Designing a minibinder against a Pseudomonadota antibiotic biosynthesis monooxygenase

The target was antibiotic biosynthesis monooxygenase from Pseudomonadota.

Target sequence: MTELTNIAFIRALPGKSLELGRELCALVTPTREEEGCIGYEVHQSGDDPDIWFLYENWRSAEDMEAHFDTPHFAAFSERAEMLVEGELTLHRFMRYSDVKVIEARGCAA

Starting binder sequence: MPIPTQSEFIASLEGMSAEEAVEAMNERGKVLKNESLQHGLVAQFAKRQSRERLIELRDALAKHPNSRKNQLLIILRNRVERKLQ

Structure prediction before any mutation:
Amino acid sequence: MTELTNIAFIRALPGKSLELGRELCALVTPTREEEGCIGYEVHQSGDDPDIWFLYENWRSAEDMEAHFDTPHFAAFSERAEMLVEGELTLHRFMRYSDVKVIEARGCAA
Amino acid sequence: MPIPTQSEFIASLEGMSAEEAVEAMNERGKVLKNESLQHGLVAQFAKRQSRERLIELRDALAKHPNSRKNQLLIILRNRVERKLQ
């Protein structure tokens, strides 16, 4: 399994930033309790208070997919659609700094 | 017309054929452009489906012209296929 970093930038609808922030923060504790969650951080932009930044570290892509099945994500998803503006694309990265080179498994075939 | 909530939208798909449900998802994917919320919607919808219904959805998605172009349909197809494995 390969560790995964997910980055998301979320814009609140006008007048909804504080409510969005509360909903995002409510995700933090239950998400960190998921077995596959290495880290989960919510940030508000210092330049534009309507912009929120999520920095997430997952044990695997499969564990990130499991996150979307959780009751806490379902509850967030139900409420967040009325709070967020516009398009959001998830940006998934594999950490590359300080990664030891792993030799390809020798193939007998 | 107001955009339905996730729960309202999922409930509206009950009783539809698989082809109709896929078309409704295609239309939803034209307005729901938040990928995290797309994953949440699909996860909750797929969780409710019987294996027979998942098979019908897989087949309907295979025929739909936007199943590789509409992000919500792509997410739905991937989830349905994983649940059938």
């Amino acid at each position: 399994m390969t560790e995964l970093t997910n980055i998301a930038f979320i814009r609140a609808l006008p007048g909804k930033s504080l409510e969005l922030g509360r909903e995002l923060c409510a995700l933090v504790t239950p998400t960190r309790e998921e077995e596959g969650c290495i880290g989960y951080e919510v940030h508000q932009s210092g330049d534009d208070p309507d912009i929120w930044f999520l920095y997430e570290n997952w044990r695997s892509a499969e564990d990130m997919e499991a996150h979307f099945d959780t009751p806490h994500f379902a509850a967030f998803s139900e409420r967040a659609e009325m709070l967020v503006e516009g398009e959001l694309t998830l940006h998934r990265f594999m950490r590359y700094s300080d990664v030891k080179v792993i030799e390809a498994r020798g193939c007998a075939a | 017309m107001p955009i339905p909530t996730q729960s309202e939208f999922i409930a509206s798909l009950e009783g539809m054929s698989a082809e109709e449900a896929v078309e409704a998802m295609n239309e939803r994917g034209k307005v729901l452009k938040n990928e995290s919320l797309q994953h949440g919607l699909v996860a909750q919808f797929a969780k409710r489906q019987s294996r027979e219904r998942l098979i019908e959805l897989r087949d309907a998605l295979a025929k739909h012209p936007n199943s590789r172009k509409n992000q919500l349909l792509i997410i739905l197809r991937n989830r349905v296929e994983r649940k059938l494995q």

All structures and binding outcomes described here were computed, and none was measured.

In the first round, the binder substitution H39→K left predicted binding essentially unchanged, and the starting design remained the running best. H39, in the binder's helix 3, had rested against the target's F68. Lysine kept that contact, reached the target's L90 and formed a salt bridge with E65, but it also brought its positive charge close to R92. The attraction and repulsion may have cancelled.

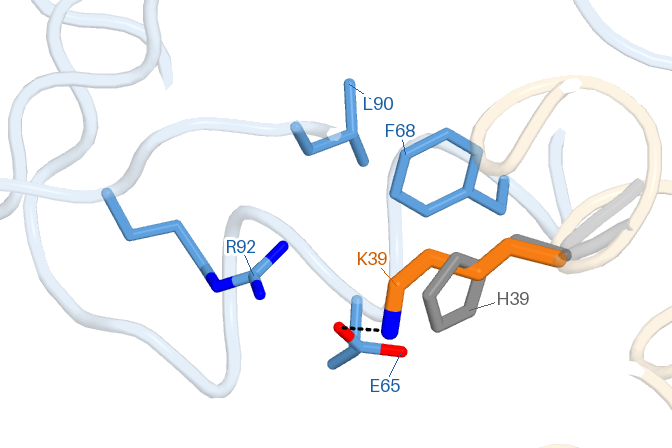
H39→K beside the target's E65, F68, L90 and R92, with the old side chain in gray, the new one in orange and target residues in blue. Only one of the repeated predictions is pictured each time, with dashes for its possible hydrogen bonds; the discussion ignores those that don't recur across predictions.

H39→F ranked lower in round 2 and was dropped. Phenylalanine packed against the target's F68 and L90, while elsewhere the binder lost the hydrogen bond from its Q6 to the target's S77 and the salt bridge from its R79 to the target's E65. A wholly nonpolar ring may suit this site poorly, since charged residues border it.

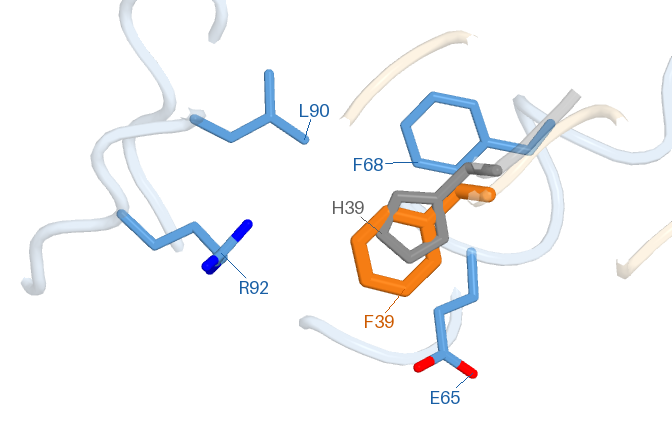
H39→F with the target's E65, F68, L90 and R92.

Round 3 combined L37→H and G40→R, and the modelled interface deteriorated sharply. Both positions lie in binder helix 3, where L37 had packed against the target's S77, A80 and E81, and G40 had only grazed F68, F73 and S77. The variant could not be placed reliably on the target and was discarded. Losing a hydrophobic contact and crowding a tight space are both plausible causes, but the substitutions were not tested apart.

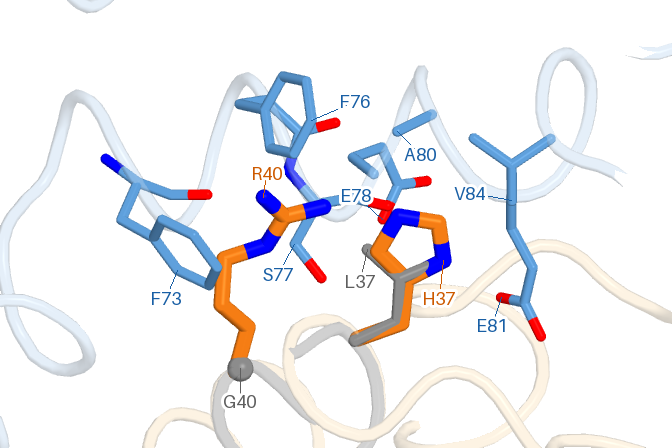
L37→H and G40→R, laid onto the earlier design's pose, with the target's F73, S77, A80 and E81.

With L32→Q in round 4, predicted binding improved, and the variant became the running best. The leucine, in a binder loop, had lain against the target's E81. Glutamine made only glancing contact there, and the binder's Q6 now packed against E81. A polar amide is probably a better neighbour for a carboxylate than leucine is, although the new residue formed no steady bond to it at this stage.

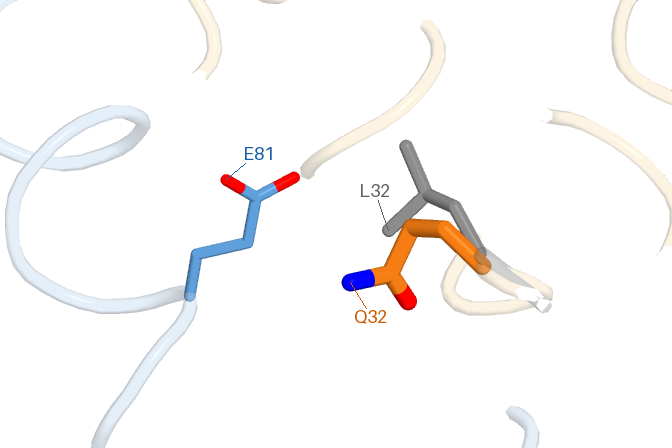
L32→Q next to the target's E81.

Round 5 tested K47→S, which was predicted to be deleterious and was not kept. From binder helix 3, the lysine had donated a hydrogen bond to the backbone of the target's D69, and serine was apparently too short to maintain any contact. The binder's R79 also lost a hydrogen bond to the backbone of the target's E65. A new backbone hydrogen bond from the binder's Q6 to the target's E81 evidently did not compensate.

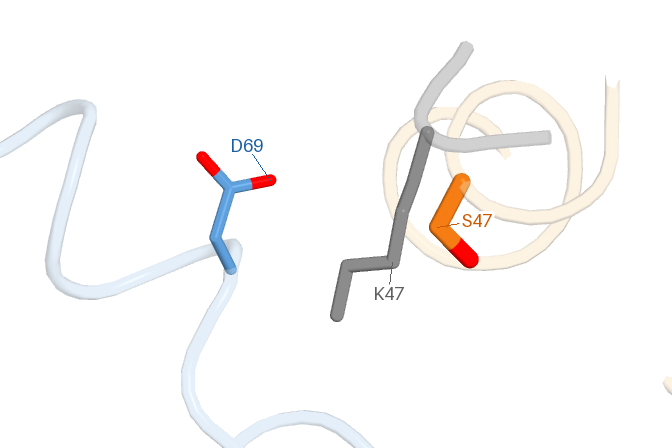
K47→S near the target's D69.

K33→I greatly reduced predicted binding in round 6 and was rejected. The binder's loop residue K33 had packed against the target's E87 and made a backbone-to-backbone hydrogen bond with L88. Isoleucine kept both and added contact with the target's G86, while the binder's Q32 gained a hydrogen bond to the target's E81. These contacts do not explain the drop, though removing a positive charge beside E87 may have mattered.

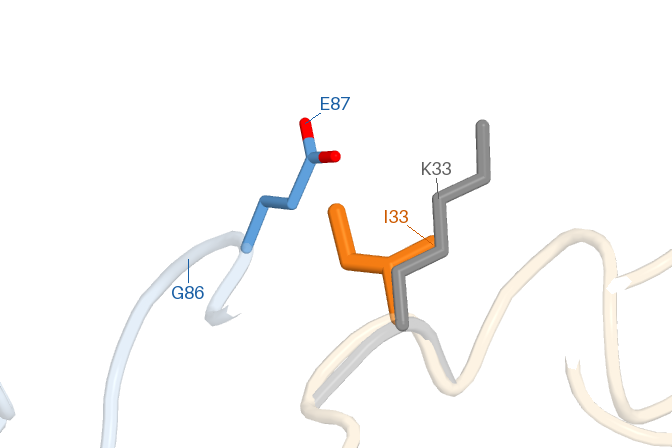
K33→I with the target's G86 and E87.

In round 7, K33→T ranked far lower than the running best and was also dropped. The packing on the target's E87 and the backbone bond to L88 again survived. Threonine and isoleucine are both uncharged and branched at the β-carbon, so the loop may need lysine's charge, its flexibility or both.

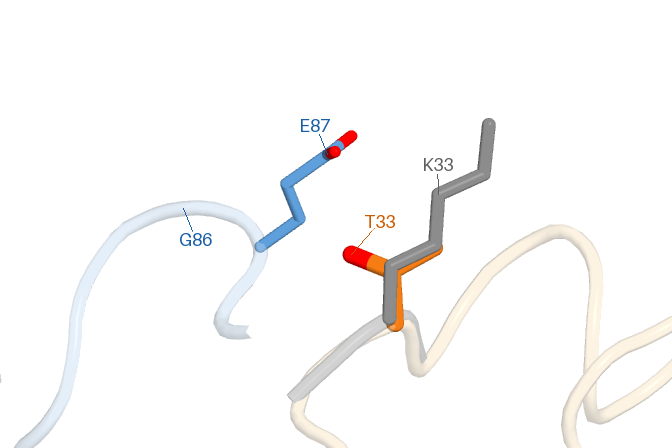
K33→T with the target's G86 and E87.

T5→Y and Q44→H, made together in round 8, were predicted to be strongly deleterious and were not carried forward. Near the binder's N-terminus, T5 had hydrogen-bonded to the target's E78, whereas tyrosine lay against M82 instead. In helix 3, Q44 had packed on the target's A74, but histidine found no lasting partner. The binder's A43 also lost contact with the target's D69. Either substitution could have been responsible.

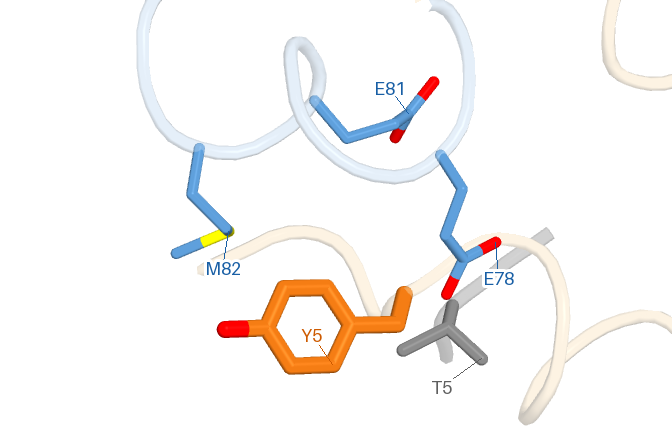
T5→Y with the target's E78, E81 and M82.

Round 9 introduced Q6→E, N34→L, Q44→L and R82→Y, and the variant ranked far lower and was set aside. No dependable binding pose emerged. Q6, in binder helix 1, had hydrogen-bonded to the target's S77 and packed against E78 and E81. The binder's N34, Q44 and R82 had touched the target's L88, A74 and E65, respectively. A new negative charge between two target glutamates is a likely liability, but its effect was not isolated.

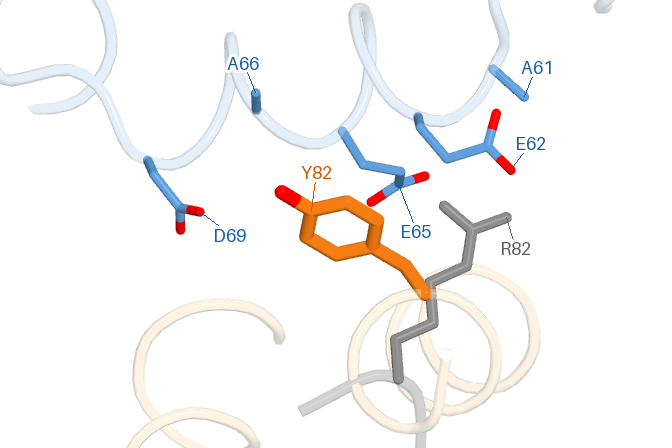
R82→Y with the target's E62, E65 and D69.

The modelled interface deteriorated severely in round 10 with K33→E, H39→K, L41→A and R79→Y, so none was kept. The binder's E33 put a negative charge beside the target's E87. In binder helix 5, Y79 gave up arginine's salt bridge to the target's E65 for a hydrogen bond and packing with D69. The binder's K39 again paired with the target's E65, and A41 lost leucine's faint contact with the target's S77. The binder's T5 and Q6 also came away from the target's E78. The charge reversal at position 33 is a natural suspect, given the earlier results there, but the other substitutions may have contributed.

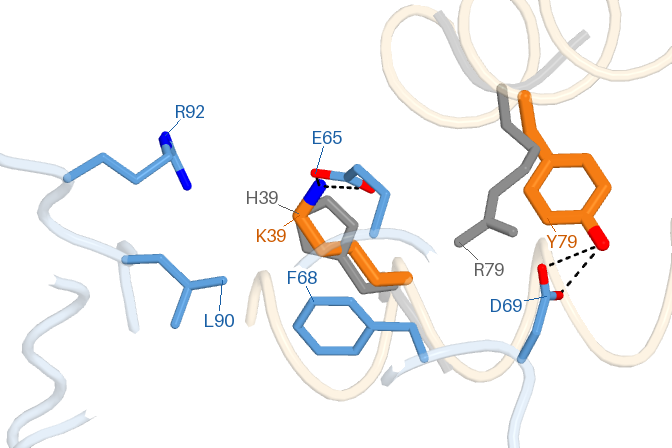
H39→K and R79→Y with the target's E65, F68, D69, L90 and R92.

H39→Q was predicted to be beneficial in round 11 and joined the running best. Glutamine packed on the target's F68 as histidine had, and the gains appeared elsewhere. The binder's E35 now touched the target's T89, and the binder's Q71 hydrogen-bonded to T89 and the backbone of L88. A flexible, neutral, polar side chain may let this region settle without lysine's charge conflict or the bulk of a ring.

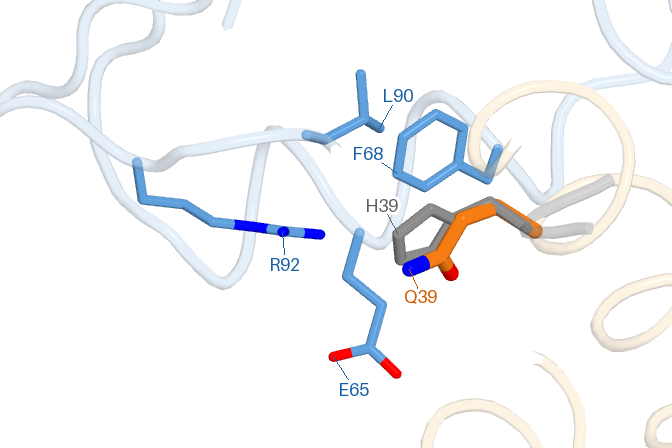
H39→Q with the target's E65, F68, L90 and R92.

Round 12 brought Q6→K, S7→R, E35→Q and Q44→F, and predicted binding was heavily reduced. The variant had no trustworthy pose and was discarded. The binder's Q6 and S7 had supplied hydrogen bonds around the target's S77, E78 and E81, and Q44 had touched the target's A74. The binder's E35 had bonded to the backbone of the target's L88 and L90 and formed a salt bridge with R92, which glutamine cannot make. The loss could not be assigned to any one substitution.

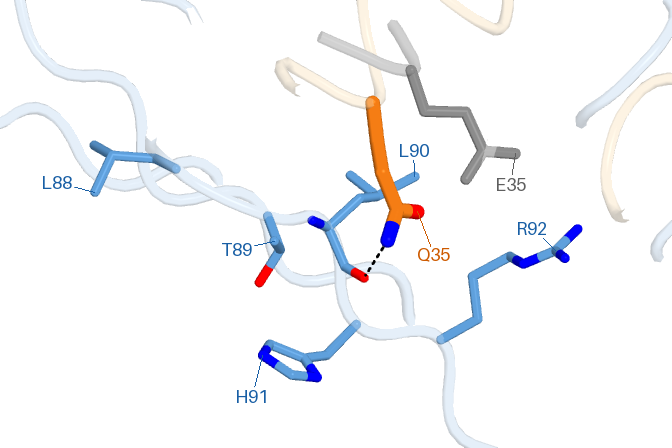
E35→Q with the target's L88, T89, L90 and R92.

In round 13, S36→L with R79→K improved the modelled interface, and both were carried forward. The serine in binder helix 3 had scarcely reached a hydrophobic patch on the target, where leucine now packed against F73, F76 and L90. The binder's K79 formed salt bridges with the target's E65 and D69, where arginine had been pairing with E65 alone. The binder's Q6 lost a hydrogen bond to the target's E81. Better hydrophobic filling and better charge pairing could each have helped.

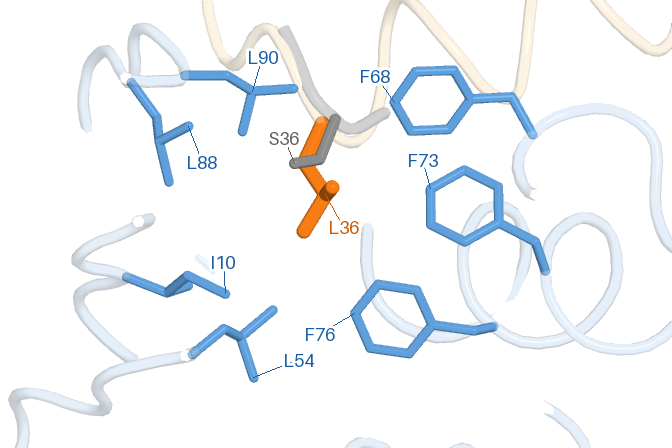
S36→L with the target's I10, F73, F76, L88 and L90.

T5→P was predicted to be neutral in round 14, and the running best stayed as it was. Proline gave up threonine's hydrogen bond to the target's E78 and only brushed E78 and E81, suggesting that this bond contributed little.

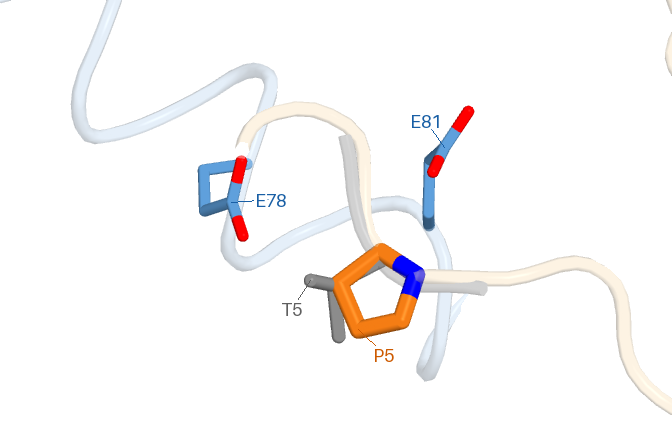
T5→P with the target's E78 and E81.

Round 15 combined M1→G, I3→L, T5→P and L37→I, and the variant ranked higher, becoming the running best. The binder's first residue made no steady contact before or after, L3 grazed the target's E81 as isoleucine had, and P5 again gave up the bond to E78. Like leucine, the binder's I37 made a backbone hydrogen bond to the target's S77 and packed against S77, A80, E81 and V84. Nearby, the binder's Q6 and Q32 gained hydrogen bonds to the target's E81, and Q6 gained one to the backbone of S77, while the binder's A43 left the target's F68. The benefit may reflect a small shift in seating, with no single substitution clearly responsible.

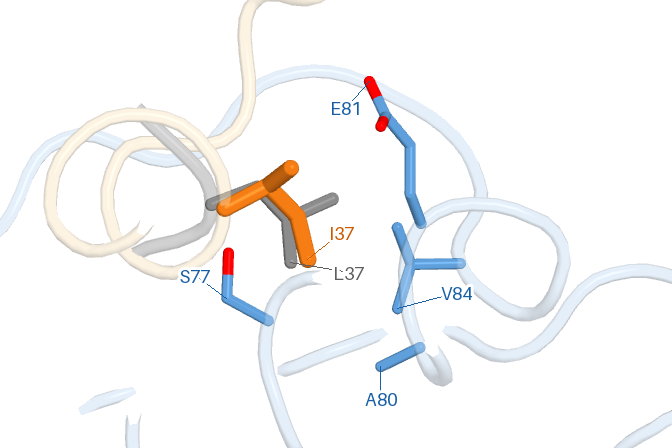
L37→I with the target's S77, A80, E81 and V84.

G40→H and L41→I reduced predicted binding sharply in round 16 and were rejected. Where the binder's glycine had hardly met the target, histidine packed on F73, A74 and S77 and hydrogen-bonded to the backbone of F68. The binder's I41 made no steady contact. Meanwhile, the binder's Q6 and Q32 lost interactions with the target's E81, and S7 lost a hydrogen bond to E78. As in round 3, a large residue at position 40 may have disturbed the fit, though it was again accompanied by a second substitution.

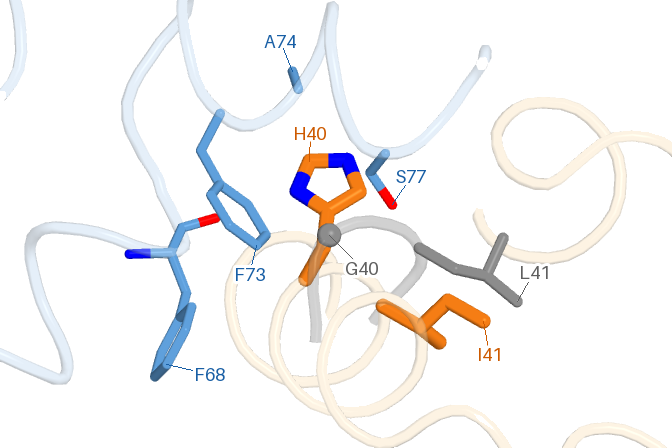
G40→H and L41→I with the target's F68, F73, A74 and S77.

Predicted binding was about the same with R82→W in round 17, and the substitution was not adopted. Arginine in binder helix 5 had lain against the target's E65, while tryptophan lay against E62. This position appeared not to depend on a positive charge.

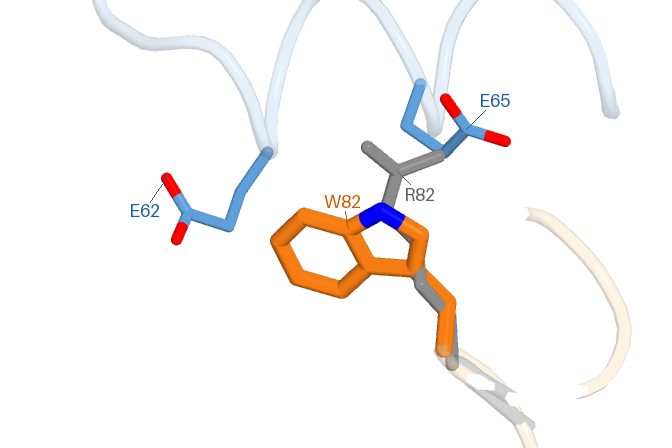
R82→W with the target's E62 and E65.

In round 18, L36→M was predicted to be neutral, and leucine was retained. The binder's L36 was by then packing on the target's I10, F73, L88 and L90. Methionine kept those contacts and also reached L54 and F76. The patch seemed to accept either hydrophobic side chain, with no clear reward for the extra reach.

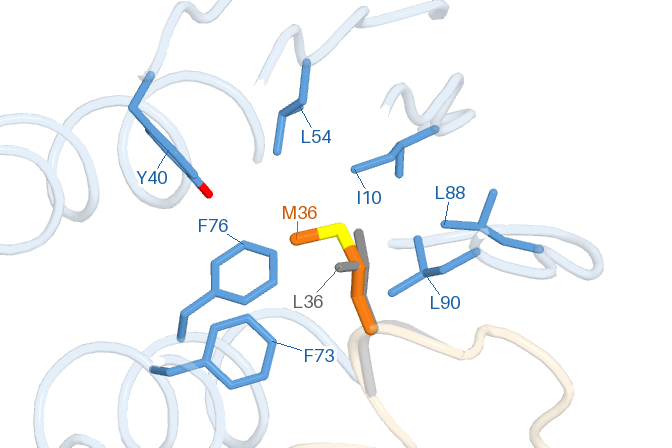
L36→M with the target's I10, L54, F73, F76, L88 and L90.

The best design overall came from round 15 and carried M1→G, I3→L, T5→P, L32→Q, S36→L, L37→I, H39→Q and R79→K. It ranked far higher than the starting design, and its interface was predicted with confidence.

Final binder sequence: GPLPPQSEFIASLEGMSAEEAVEAMNERGKVQKNELIQQGLVAQFAKRQSRERLIELRDALAKHPNSRKNQLLIILRNKVERKLQ

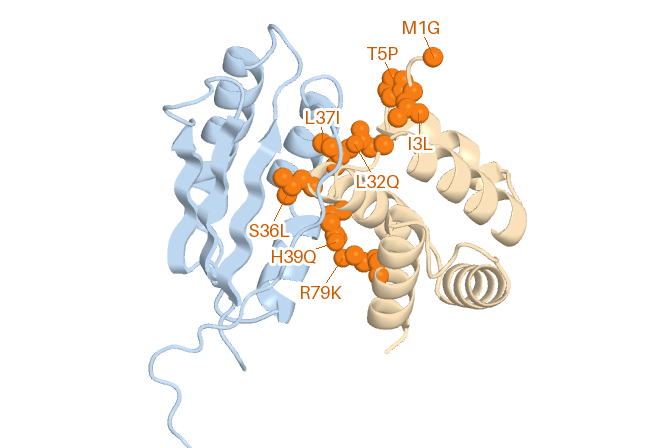
The final complex, with the target in pale blue, the binder in pale orange and the side chains that differ from the start as orange spheres.

The predictions favored a hydrophobic centre on binder helix 3, with leucine or methionine at position 36 against the target's I10, F73, L88 and L90, and isoleucine or leucine at 37 against A80 and V84. Beside it, the binder's K33 and E35 held the target's backbone at L88 to L90, supported by Q71, and E35 paired with the target's R92. Glutamine was favored at 39, against the target's F68. The target's acidic residues were best met by polar or positive side chains: the binder's Q6, S7, R28 and Q32 around E78 and E81, and its K47 and K79 toward D69 and E65. Binder positions 5 and 82 each tolerated a very different residue.

The predictions argued most directly against replacing the binder's K33, shortening K47 or putting phenylalanine at 39. On the weaker evidence of combined substitutions, they also disfavored large residues at 40, negative charges beside the target's glutamates, and changes to the binder's Q6, E35 or Q44.